Side-chain swaps in an antibody against a phage head-tail adaptor

The target is a phage head-tail adaptor from Mahella australiensis, or possibly one domain of it: MYWVVKAMDAIDAMIAATNNLIAENPSKISIHRTEYIEDENGGRKKVEITLPPFSGRLVPSAAKPQMVRDEAGGLVRASWTLIAPPEADIRVGSDVEDTFIVNGQTFKVVGVIYRKWHDQAYAIHAEAEVML

The starting antibody Fv has these heavy and light chains: VH: DVQLQESGPSLVKPSQTLSLTCSVTGDSSDNYDWSWIRKFPGNRLEYMGYVLFERVTAYNPSLKSRISITRDTSKNQYYLDLNSVTTEDTATYYCANLSLDYWGQGTLVTVSA VL: DIVLTQSPATLSVTPGNSVSLSCRASQSVKNILHWYQQKSHESPRLLIKFANKLESGIPSRFSGSGSGTDFTLSINSVETEDFGMYFCQQQYQLISTFGGGTKLEIK

Predicted complex (target, then binder):
Amino acid sequence: MYWVVKAMDAIDAMIAATNNLIAENPSKISIHRTEYIEDENGGRKKVEITLPPFSGRLVPSAAKPQMVRDEAGGLVRASWTLIAPPEADIRVGSDVEDTFIVNGQTFKVVGVIYRKWHDQAYAIHAEAEVML
Amino acid sequence: DVQLQESGPSLVKPSQTLSLTCSVTGDSSDNYDWSWIRKFPGNRLEYMGYVLFERVTAYNPSLKSRISITRDTSKNQYYLDLNSVTTEDTATYYCANLSLDYWGQGTLVTVSA
Amino acid sequence: DIVLTQSPATLSVTPGNSVSLSCRASQSVKNILHWYQQKSHESPRLLIKFANKLESGIPSRFSGSGSGTDFTLSINSVETEDFGMYFCQQQYQLISTFGGGTKLEIK
């Protein structure tokens, strides 16, 4: 039936559902961020940082099934979705590049979608492409 | 924005399975998760349940053994299956987003012999 | 289950007058209580979210108040377009519930 002894807000239950989904097949994700900012002379300066890790789940993208060849000649799926908790800091944009590594493979973030209940996010779905 | 359209039979016989489709169109940078709601002839609204992601569901306990909400992301469609219907399941059925701020137009389903 | 009791069941009003509609929850829903309007042959329309936040595009004559178990929808100077059904909804729990509705009709 219901959780008789548990009074959980709907948003907290949705966030828990995200974390449970991640826990089924987790990866440790450390975002490596490259930013381009204006220097004192009007030029562009490259800044790189690595963010604190979080637990995420990387799954193949159903919307983009295309395959590419890796260095060993094997076929791998080019597009992936990173499922992340709502507090994760993941960005995309013309002056920022976020990448991460899973099982020795580097991925570039190419899109960020927030799953929301009203104005509150309960998950992030980041679109990623393999970098070969 | 997002547009929702219910489709399916308008008449179902008792003991059969009521199957409805919600088709989602329009551009959305935020993927939505979806709900089904119904309104009975006496203007009573009942929240039936939702599906999160592709497979995380929650159902109204009054319906739990009879209801299934599923999703086909490749078709941008959501489905409601309600088993073993009776005349008490006659209602207007709505699909909506999780926040219930986008609703389909509704489809009347009559359960009659 | 959280039961929402709306009163009155029917409210007759002359346009220009103000009204208040009541929604009482059987247990606390904090501020996670929303108000909808539904006119004949239309889908429900969200008016107020989180007890007192006016939804974009809704006239300012609508306002909401309350928290916990007692909630009120107020319509200042009712217009002819306001007649129809009004429902409250709680989303505090995973499975939402609706009140029985208040019919707002012309006197």

The site on the target combines a helix bearing Ala10, Met14, Thr18 and Leu21 with strands bearing Ile113, Arg115, Trp117, Tyr122 and His125. Loops add Asp9, His118 and Asp119. Antibody residues are always marked heavy or light and are numbered sequentially along each chain, and all other residues belong to the target.

Every structure and binding effect here is computed and would take experiments to confirm. Each mutant is made from the best design so far, the incumbent, and is compared with it.

Mutant 1. The swap is light Phe50Asn in CDR-L2, where the phenyl ring rests against the target's Trp117 and His118. Predicted affinity is lower, so the starting design remains the incumbent. Light Asn50 makes no lasting contact, although the backbone of heavy Tyr32 gains a hydrogen bond to Arg115. A small polar amide probably cannot replace a broad ring lying against two other rings.

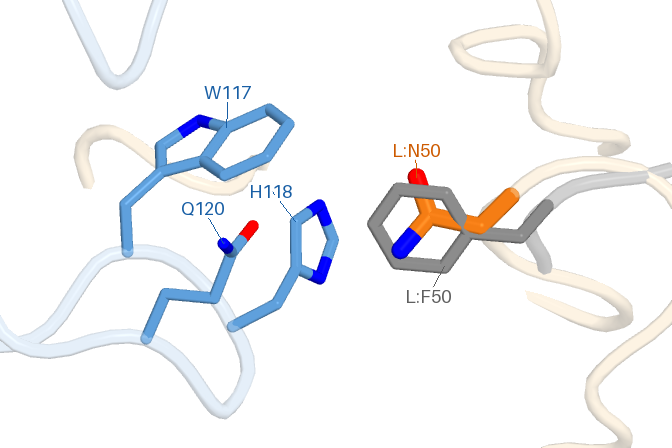
Light Phe50Asn beside Trp117, His118 and Gln120, with the old side chain in gray, the new one in orange and target residues in blue. The close-ups each come from a single predicted structure, whose polar contacts are dashed; the text counts only contacts that most of the models share.

Mutant 2. Light Phe50Ile puts a branched hydrocarbon in place of the same ring next to Trp117 and His118. The swap is computed to be unfavorable. Light Ile50 only grazes His118. The heavy Tyr32 hydrogen bond appears again, and light Lys53 forms a salt bridge with Asp119, but these do not make up the difference. Hydrophobicity alone seems insufficient here.

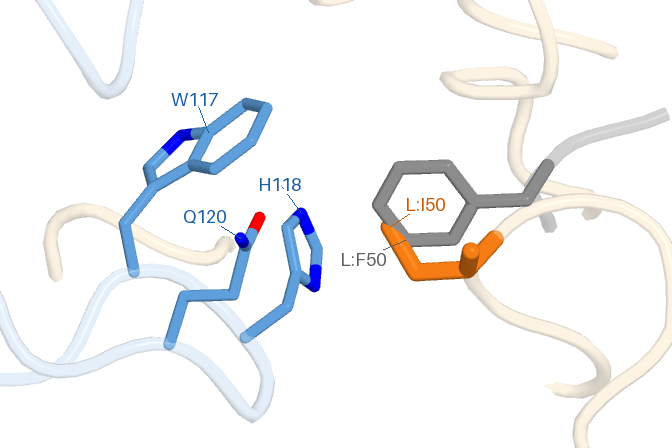
Light Phe50Ile with the target's Trp117, His118 and Gln120.

Mutant 3. Heavy Ser99Tyr changes a CDR-H3 serine that sits against His118 and hydrogen-bonds to its backbone. By the model, this mutant is much less likely to bind. It has no reliable docked position, so its contacts are unknown. Tyrosine keeps a hydroxyl but holds it much farther out, and the ring may crowd a spot that suits serine.

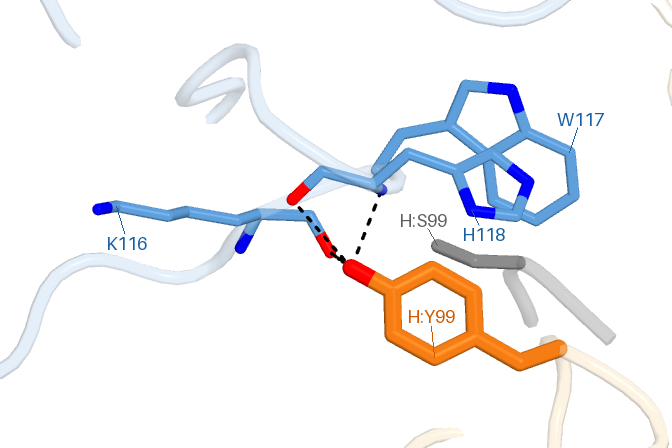
Heavy Ser99Tyr with the target's Lys116, Trp117 and His118.

Mutant 4. Heavy Phe53Lys replaces a CDR-H2 ring that lies between the target's helix and strands, touching Thr18, Leu21, Arg115, Tyr122, Ala123 and His125. Predicted affinity is far lower, and the model cannot place the antibody with confidence. Lysine gives up the flat packing surface and would bring a positive charge near Arg115, both plausible costs.

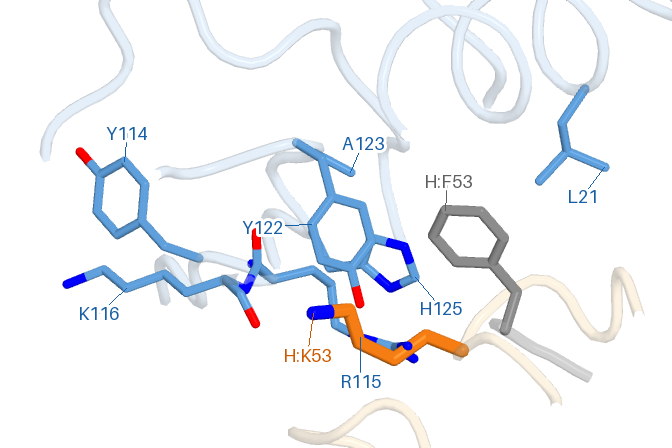
Heavy Phe53Lys, overlaid on the earlier design's pose, with target residues including Leu21, Arg115, Tyr122 and His125.

Mutant 5. This mutant combines heavy Asp33Gly, heavy Leu52His and light Tyr92His. In CDR-H1, heavy Asp33 forms a salt bridge with Arg115 and a hydrogen bond with Tyr122. Heavy Leu52 in CDR-H2 touches Met14, while light Tyr92 in CDR-L3 leans on Asp9 and shares a backbone-to-backbone hydrogen bond with Ala10. The combination is computed to be strongly unfavorable and yields no dependable complex. Glycine cannot make the salt bridge, and histidine is a more polar neighbor for Met14, but the effects cannot be separated.

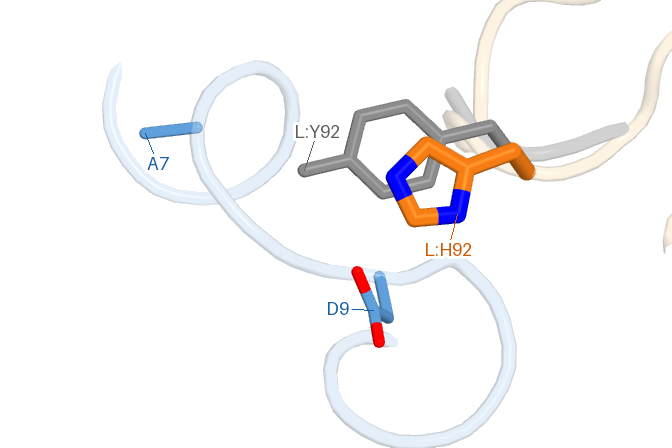
Light Tyr92His with the target's Ala7 and Asp9.

Mutant 6. Heavy Asp33Phe, on its own, replaces the carboxylate that engages Arg115 and Tyr122. The mutant is much less likely to bind, by the model, and its placement is uncertain. A phenyl ring can supply neither the salt bridge nor the hydrogen bond, and it needs more room. This suggests that a compact acid matters here.

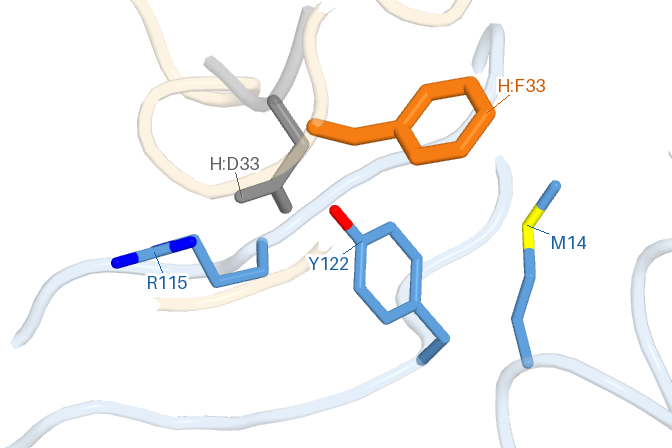
Heavy Asp33Phe, overlaid on the earlier design's pose, with the target's Met14, Arg115 and Tyr122.

Mutant 7. The swaps are heavy Leu98Val, heavy Ser99Val and light Tyr92Asn. Heavy Leu98 in CDR-H3 nestles against Met14, Trp117 and Tyr122, heavy Ser99 bonds to the His118 backbone, and light Tyr92 meets Asp9 and Ala10. Predicted affinity is lower, with no trustworthy structure to inspect. Valine has less reach than leucine and lacks serine's hydroxyl, so either heavy swap could contribute, as could the light one.

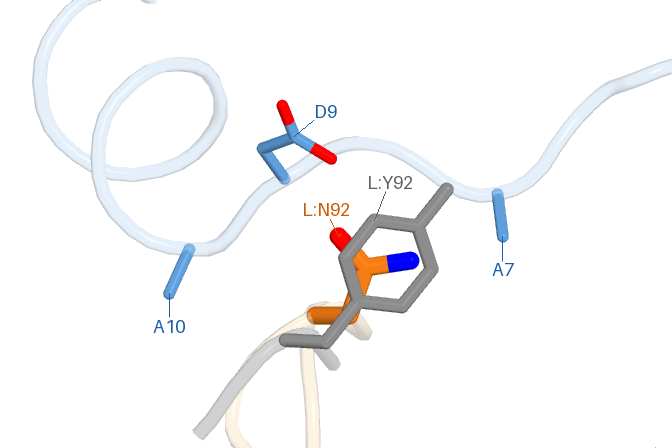
Light Tyr92Asn with the target's Ala7, Asp9 and Ala10.

Mutant 8. Light Phe50Val puts a short branched side chain where the ring meets Trp117 and His118. This is computed to be unfavorable, and the starting design is still the incumbent. Light Val50 keeps no steady hold on the target, probably because it is too short. The heavy Tyr32 backbone bond to Arg115 returns, again without offsetting the loss.

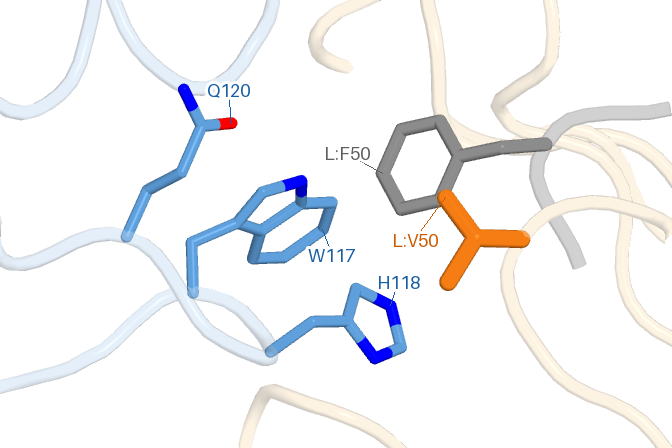
Light Phe50Val with the target's Trp117, His118 and Gln120.

Mutant 9. Heavy Asp30Phe, heavy Phe53His and light Tyr92Ile come together. Heavy Asp30 in CDR-H1 has no stable contact, heavy Phe53 fills the space around Thr18, Leu21 and His125, and light Tyr92 touches Asp9 and Ala10. Predicted affinity is far higher, and all three swaps carry forward in the new incumbent. Heavy His53 still packs against Thr18, Leu21, Tyr122 and His125, and adds hydrogen bonds to Thr18 and His125. The backbone of heavy Phe30 bonds to Arg115, and light Ile92 keeps the backbone bond to Ala10. Elsewhere, heavy Glu54 gains a salt bridge with Arg115 and heavy Thr73 reaches Ala62, while heavy Leu98 leaves Met14. A ring that can also hydrogen-bond plausibly suits this partly polar pocket, but no single swap can be given the credit.

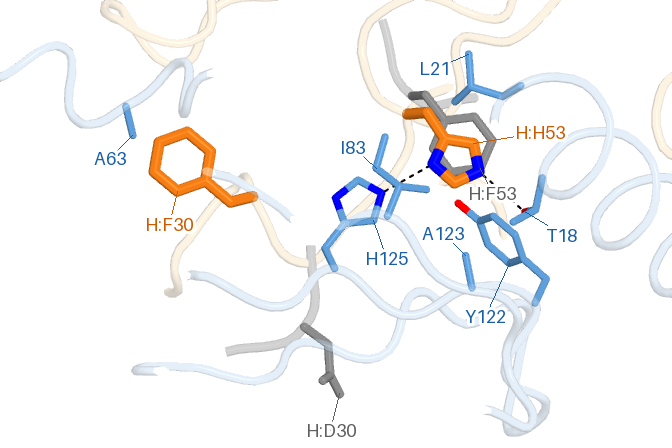
Heavy Phe53His and heavy Asp30Phe with target residues including Thr18, Leu21, Ala63, Tyr122 and His125.

Mutant 10. The swaps are heavy Asp33Tyr, heavy Leu52Ser and heavy Ser99His. The outgoing residues engage Arg115 and Tyr122, Met14 and Tyr122, and His118, respectively. By the model, the mutant is much less likely to bind, and no clear binding arrangement emerges. Rings at heavy 33 and heavy 99 echo the single swaps in mutants 6 and 3, and serine would offer Met14 little surface. Any of these might be responsible.

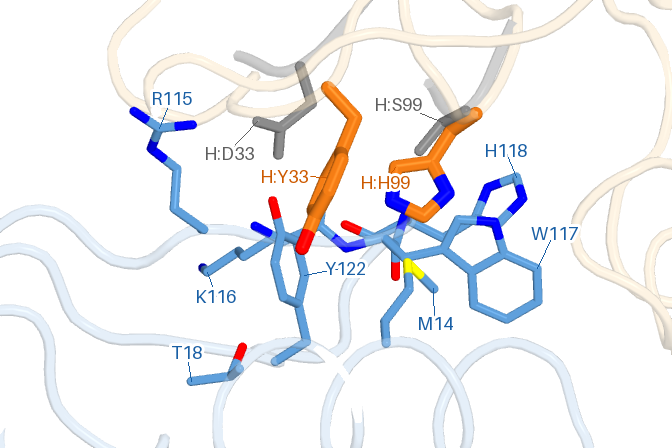
Heavy Asp33Tyr and heavy Ser99His, overlaid on the earlier design's pose, with target residues including Arg115, Trp117, His118 and Tyr122.

Mutant 11. Heavy Asn31Asp changes a CDR-H1 amide that only brushes Ile113, Tyr114 and Arg115. The swap is computed to be favorable, and this mutant becomes the incumbent. Heavy Asp31 settles against Ile113 and heavy Phe30 gains contact with Ala62, while heavy Arg55 loses its salt bridge with Glu24. Added negative charge near Arg115 may help, but the new aspartate forms no salt bridge, so the contacts explain the gain only in part.

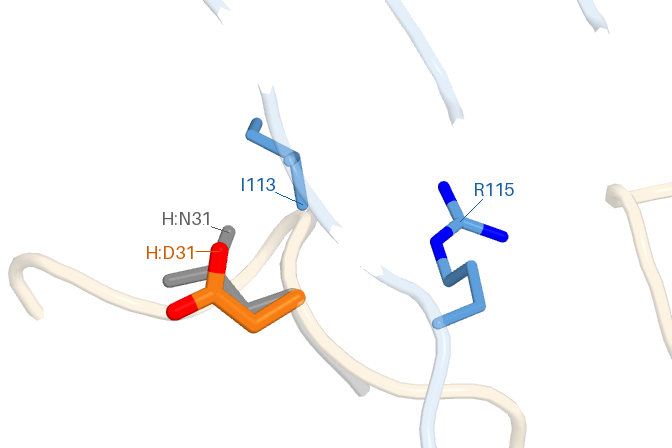
Heavy Asn31Asp with the target's Ile113 and Arg115.

Mutant 12. Light Phe50Val is now made in the new incumbent, whose ring still lies against Trp117 and His118. Predicted affinity is far lower. Light Val50 reaches Trp117 this time but misses His118. Light Ile92 picks up Asp9, while heavy Phe30 loses Ala62 and heavy Leu98 loses Tyr122. Valine seems too small to span both target rings, and the disturbance may spread across the interface.

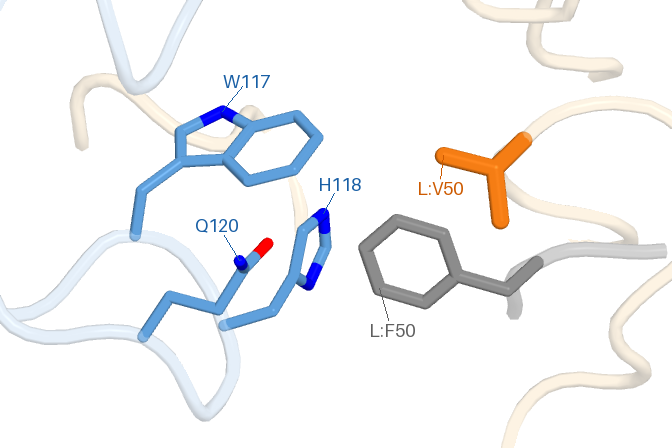
Light Phe50Val with the target's Trp117, His118 and Gln120.

Mutant 13. Light Phe50Ala trims the side chain facing Trp117 and His118 to a methyl group. The swap is computed to be strongly unfavorable, and the model finds no convincing fit. Removing the ring probably leaves both target residues without their packing partner, in line with the other swaps at this position.

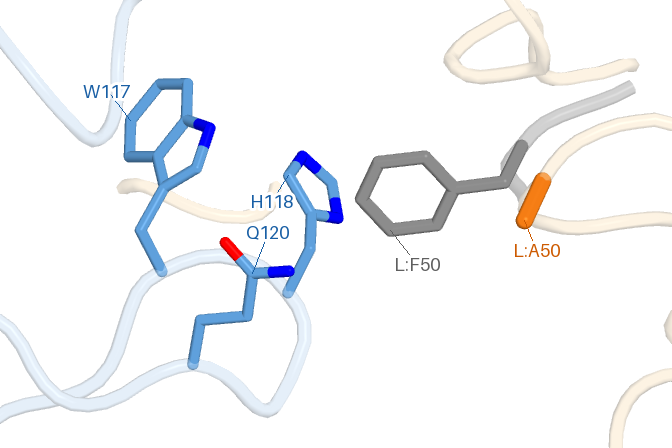
Light Phe50Ala with the target's Trp117, His118 and Gln120.

Mutant 14. This mutant joins heavy His53Lys, light Lys49Ala and light Phe50Thr. Heavy His53 bonds to Thr18 and His125 and touches Leu21. Light Lys49, a framework residue, rests on His118, and light Phe50 covers Trp117 and His118. The mutant is much less likely to bind, by the model, and cannot be positioned reliably. Lysine at heavy 53 and ring removal at light 50 were each costly alone, so both are suspects. The part played by light Lys49Ala is unknown.

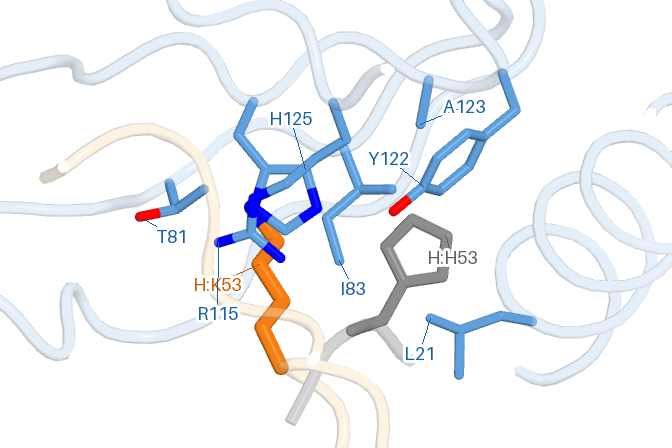
Heavy His53Lys, overlaid on the earlier design's pose, with target residues including Leu21, Arg115, Tyr122 and His125.

Mutant 15. The swaps are heavy Asp31Glu, heavy His53Thr and heavy Ser99Gln. The outgoing side chains touch Ile113, the pocket of Thr18, Leu21 and His125, and His118, respectively. Predicted affinity is far lower, and the structure is too uncertain to read. Threonine may underfill the pocket, and glutamine may be too long for the bond that serine makes. The result does not show whether glutamate alone is tolerated at heavy 31.

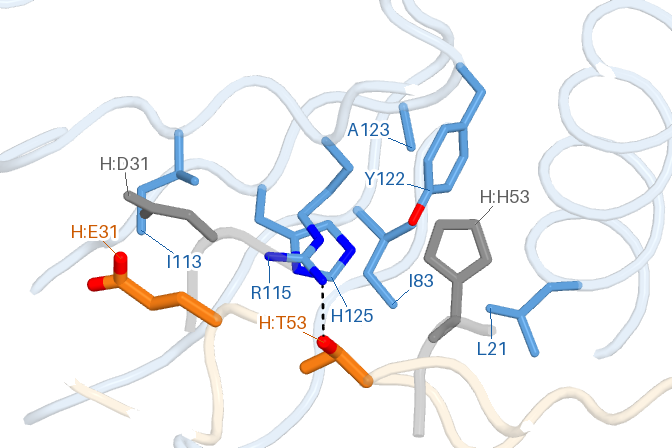
Heavy His53Thr and heavy Asp31Glu with target residues including Leu21, Ile113, Arg115 and His125.

Mutant 16. Heavy Tyr32Lys and heavy Asp33Glu in CDR-H1 accompany light Gln93Asn in CDR-L3. Heavy Tyr32 grazes Arg115, heavy Asp33 holds Arg115 and Tyr122, and light Gln93 skims Ala7, Met8 and Ala10. The set is computed to be strongly unfavorable, so the incumbent stays. Heavy Glu33 keeps the salt bridge and hydrogen bond, heavy Lys32 lies against Arg115, and light Asn93 makes the same faint contacts as before. Heavy Leu98 gains Trp117 and light Leu94 gains Ala10, but heavy Phe30 loses Ala62, Ala63 and its backbone bond to Arg115. The lysine's positive charge or the longer acid may shift CDR-H1, though neither is tested alone.

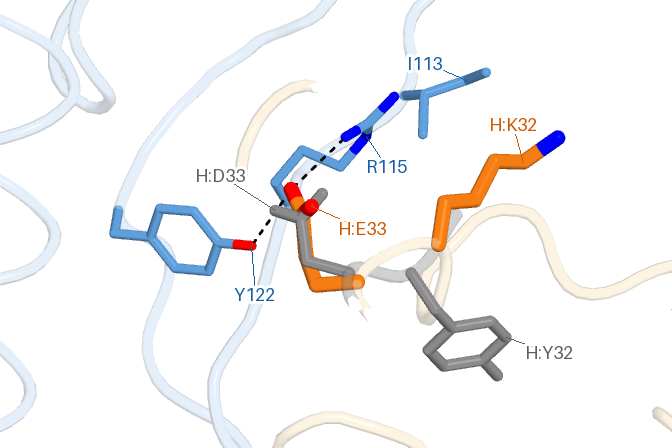
Heavy Asp33Glu and heavy Tyr32Lys with the target's Ile113, Arg115 and Tyr122.

The best design overall is mutant 11, which carries heavy Asp30Phe, heavy Asn31Asp, heavy Phe53His and light Tyr92Ile. Its predicted affinity is far higher than the starting design's, and its interface is modelled with confidence.

Its sequences are: VH: DVQLQESGPSLVKPSQTLSLTCSVTGDSSFDYDWSWIRKFPGNRLEYMGYVLHERVTAYNPSLKSRISITRDTSKNQYYLDLNSVTTEDTATYYCANLSLDYWGQGTLVTVSA VL: DIVLTQSPATLSVTPGNSVSLSCRASQSVKNILHWYQQKSHESPRLLIKFANKLESGIPSRFSGSGSGTDFTLSINSVETEDFGMYFCQQQIQLISTFGGGTKLEIK

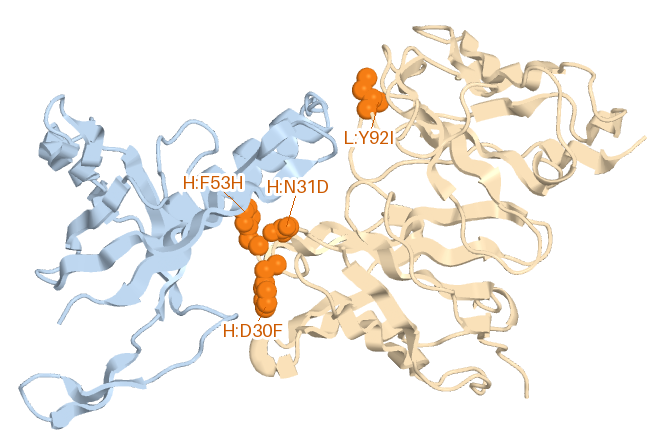
The whole final complex, with the target in pale blue, the antibody in pale orange and the side chains that differ from the start as orange spheres.

Around the target's Arg115, the predictions favor acidic side chains. Heavy Asp33 pairs with it and bonds to Tyr122, heavy Glu54 adds a salt bridge, and heavy Asp31 sits nearby on Ile113. In the pocket of Thr18, Leu21 and His125, they favor a ring at heavy 53. The best design has a hydrogen-bonding histidine there, though it arrives together with heavy Phe30, which covers Ala62 and Ala63, and light Ile92, which meets Ala10 through its backbone.

At Trp117 and His118, the predictions favor phenylalanine at light 50 and a small serine at heavy 99, supported by light Ile32, light His34, light Lys49 and light Gln91. Leucines at heavy 52, heavy 98 and light 94 cover Met14 and Tyr122, and light Lys30 pairs with Asp9, although none of these is tested alone. The changes the predictions most clearly disfavor are a smaller, nonaromatic residue at light 50, a bulky ring at heavy 33 or heavy 99, and lysine at heavy 53, close to Arg115.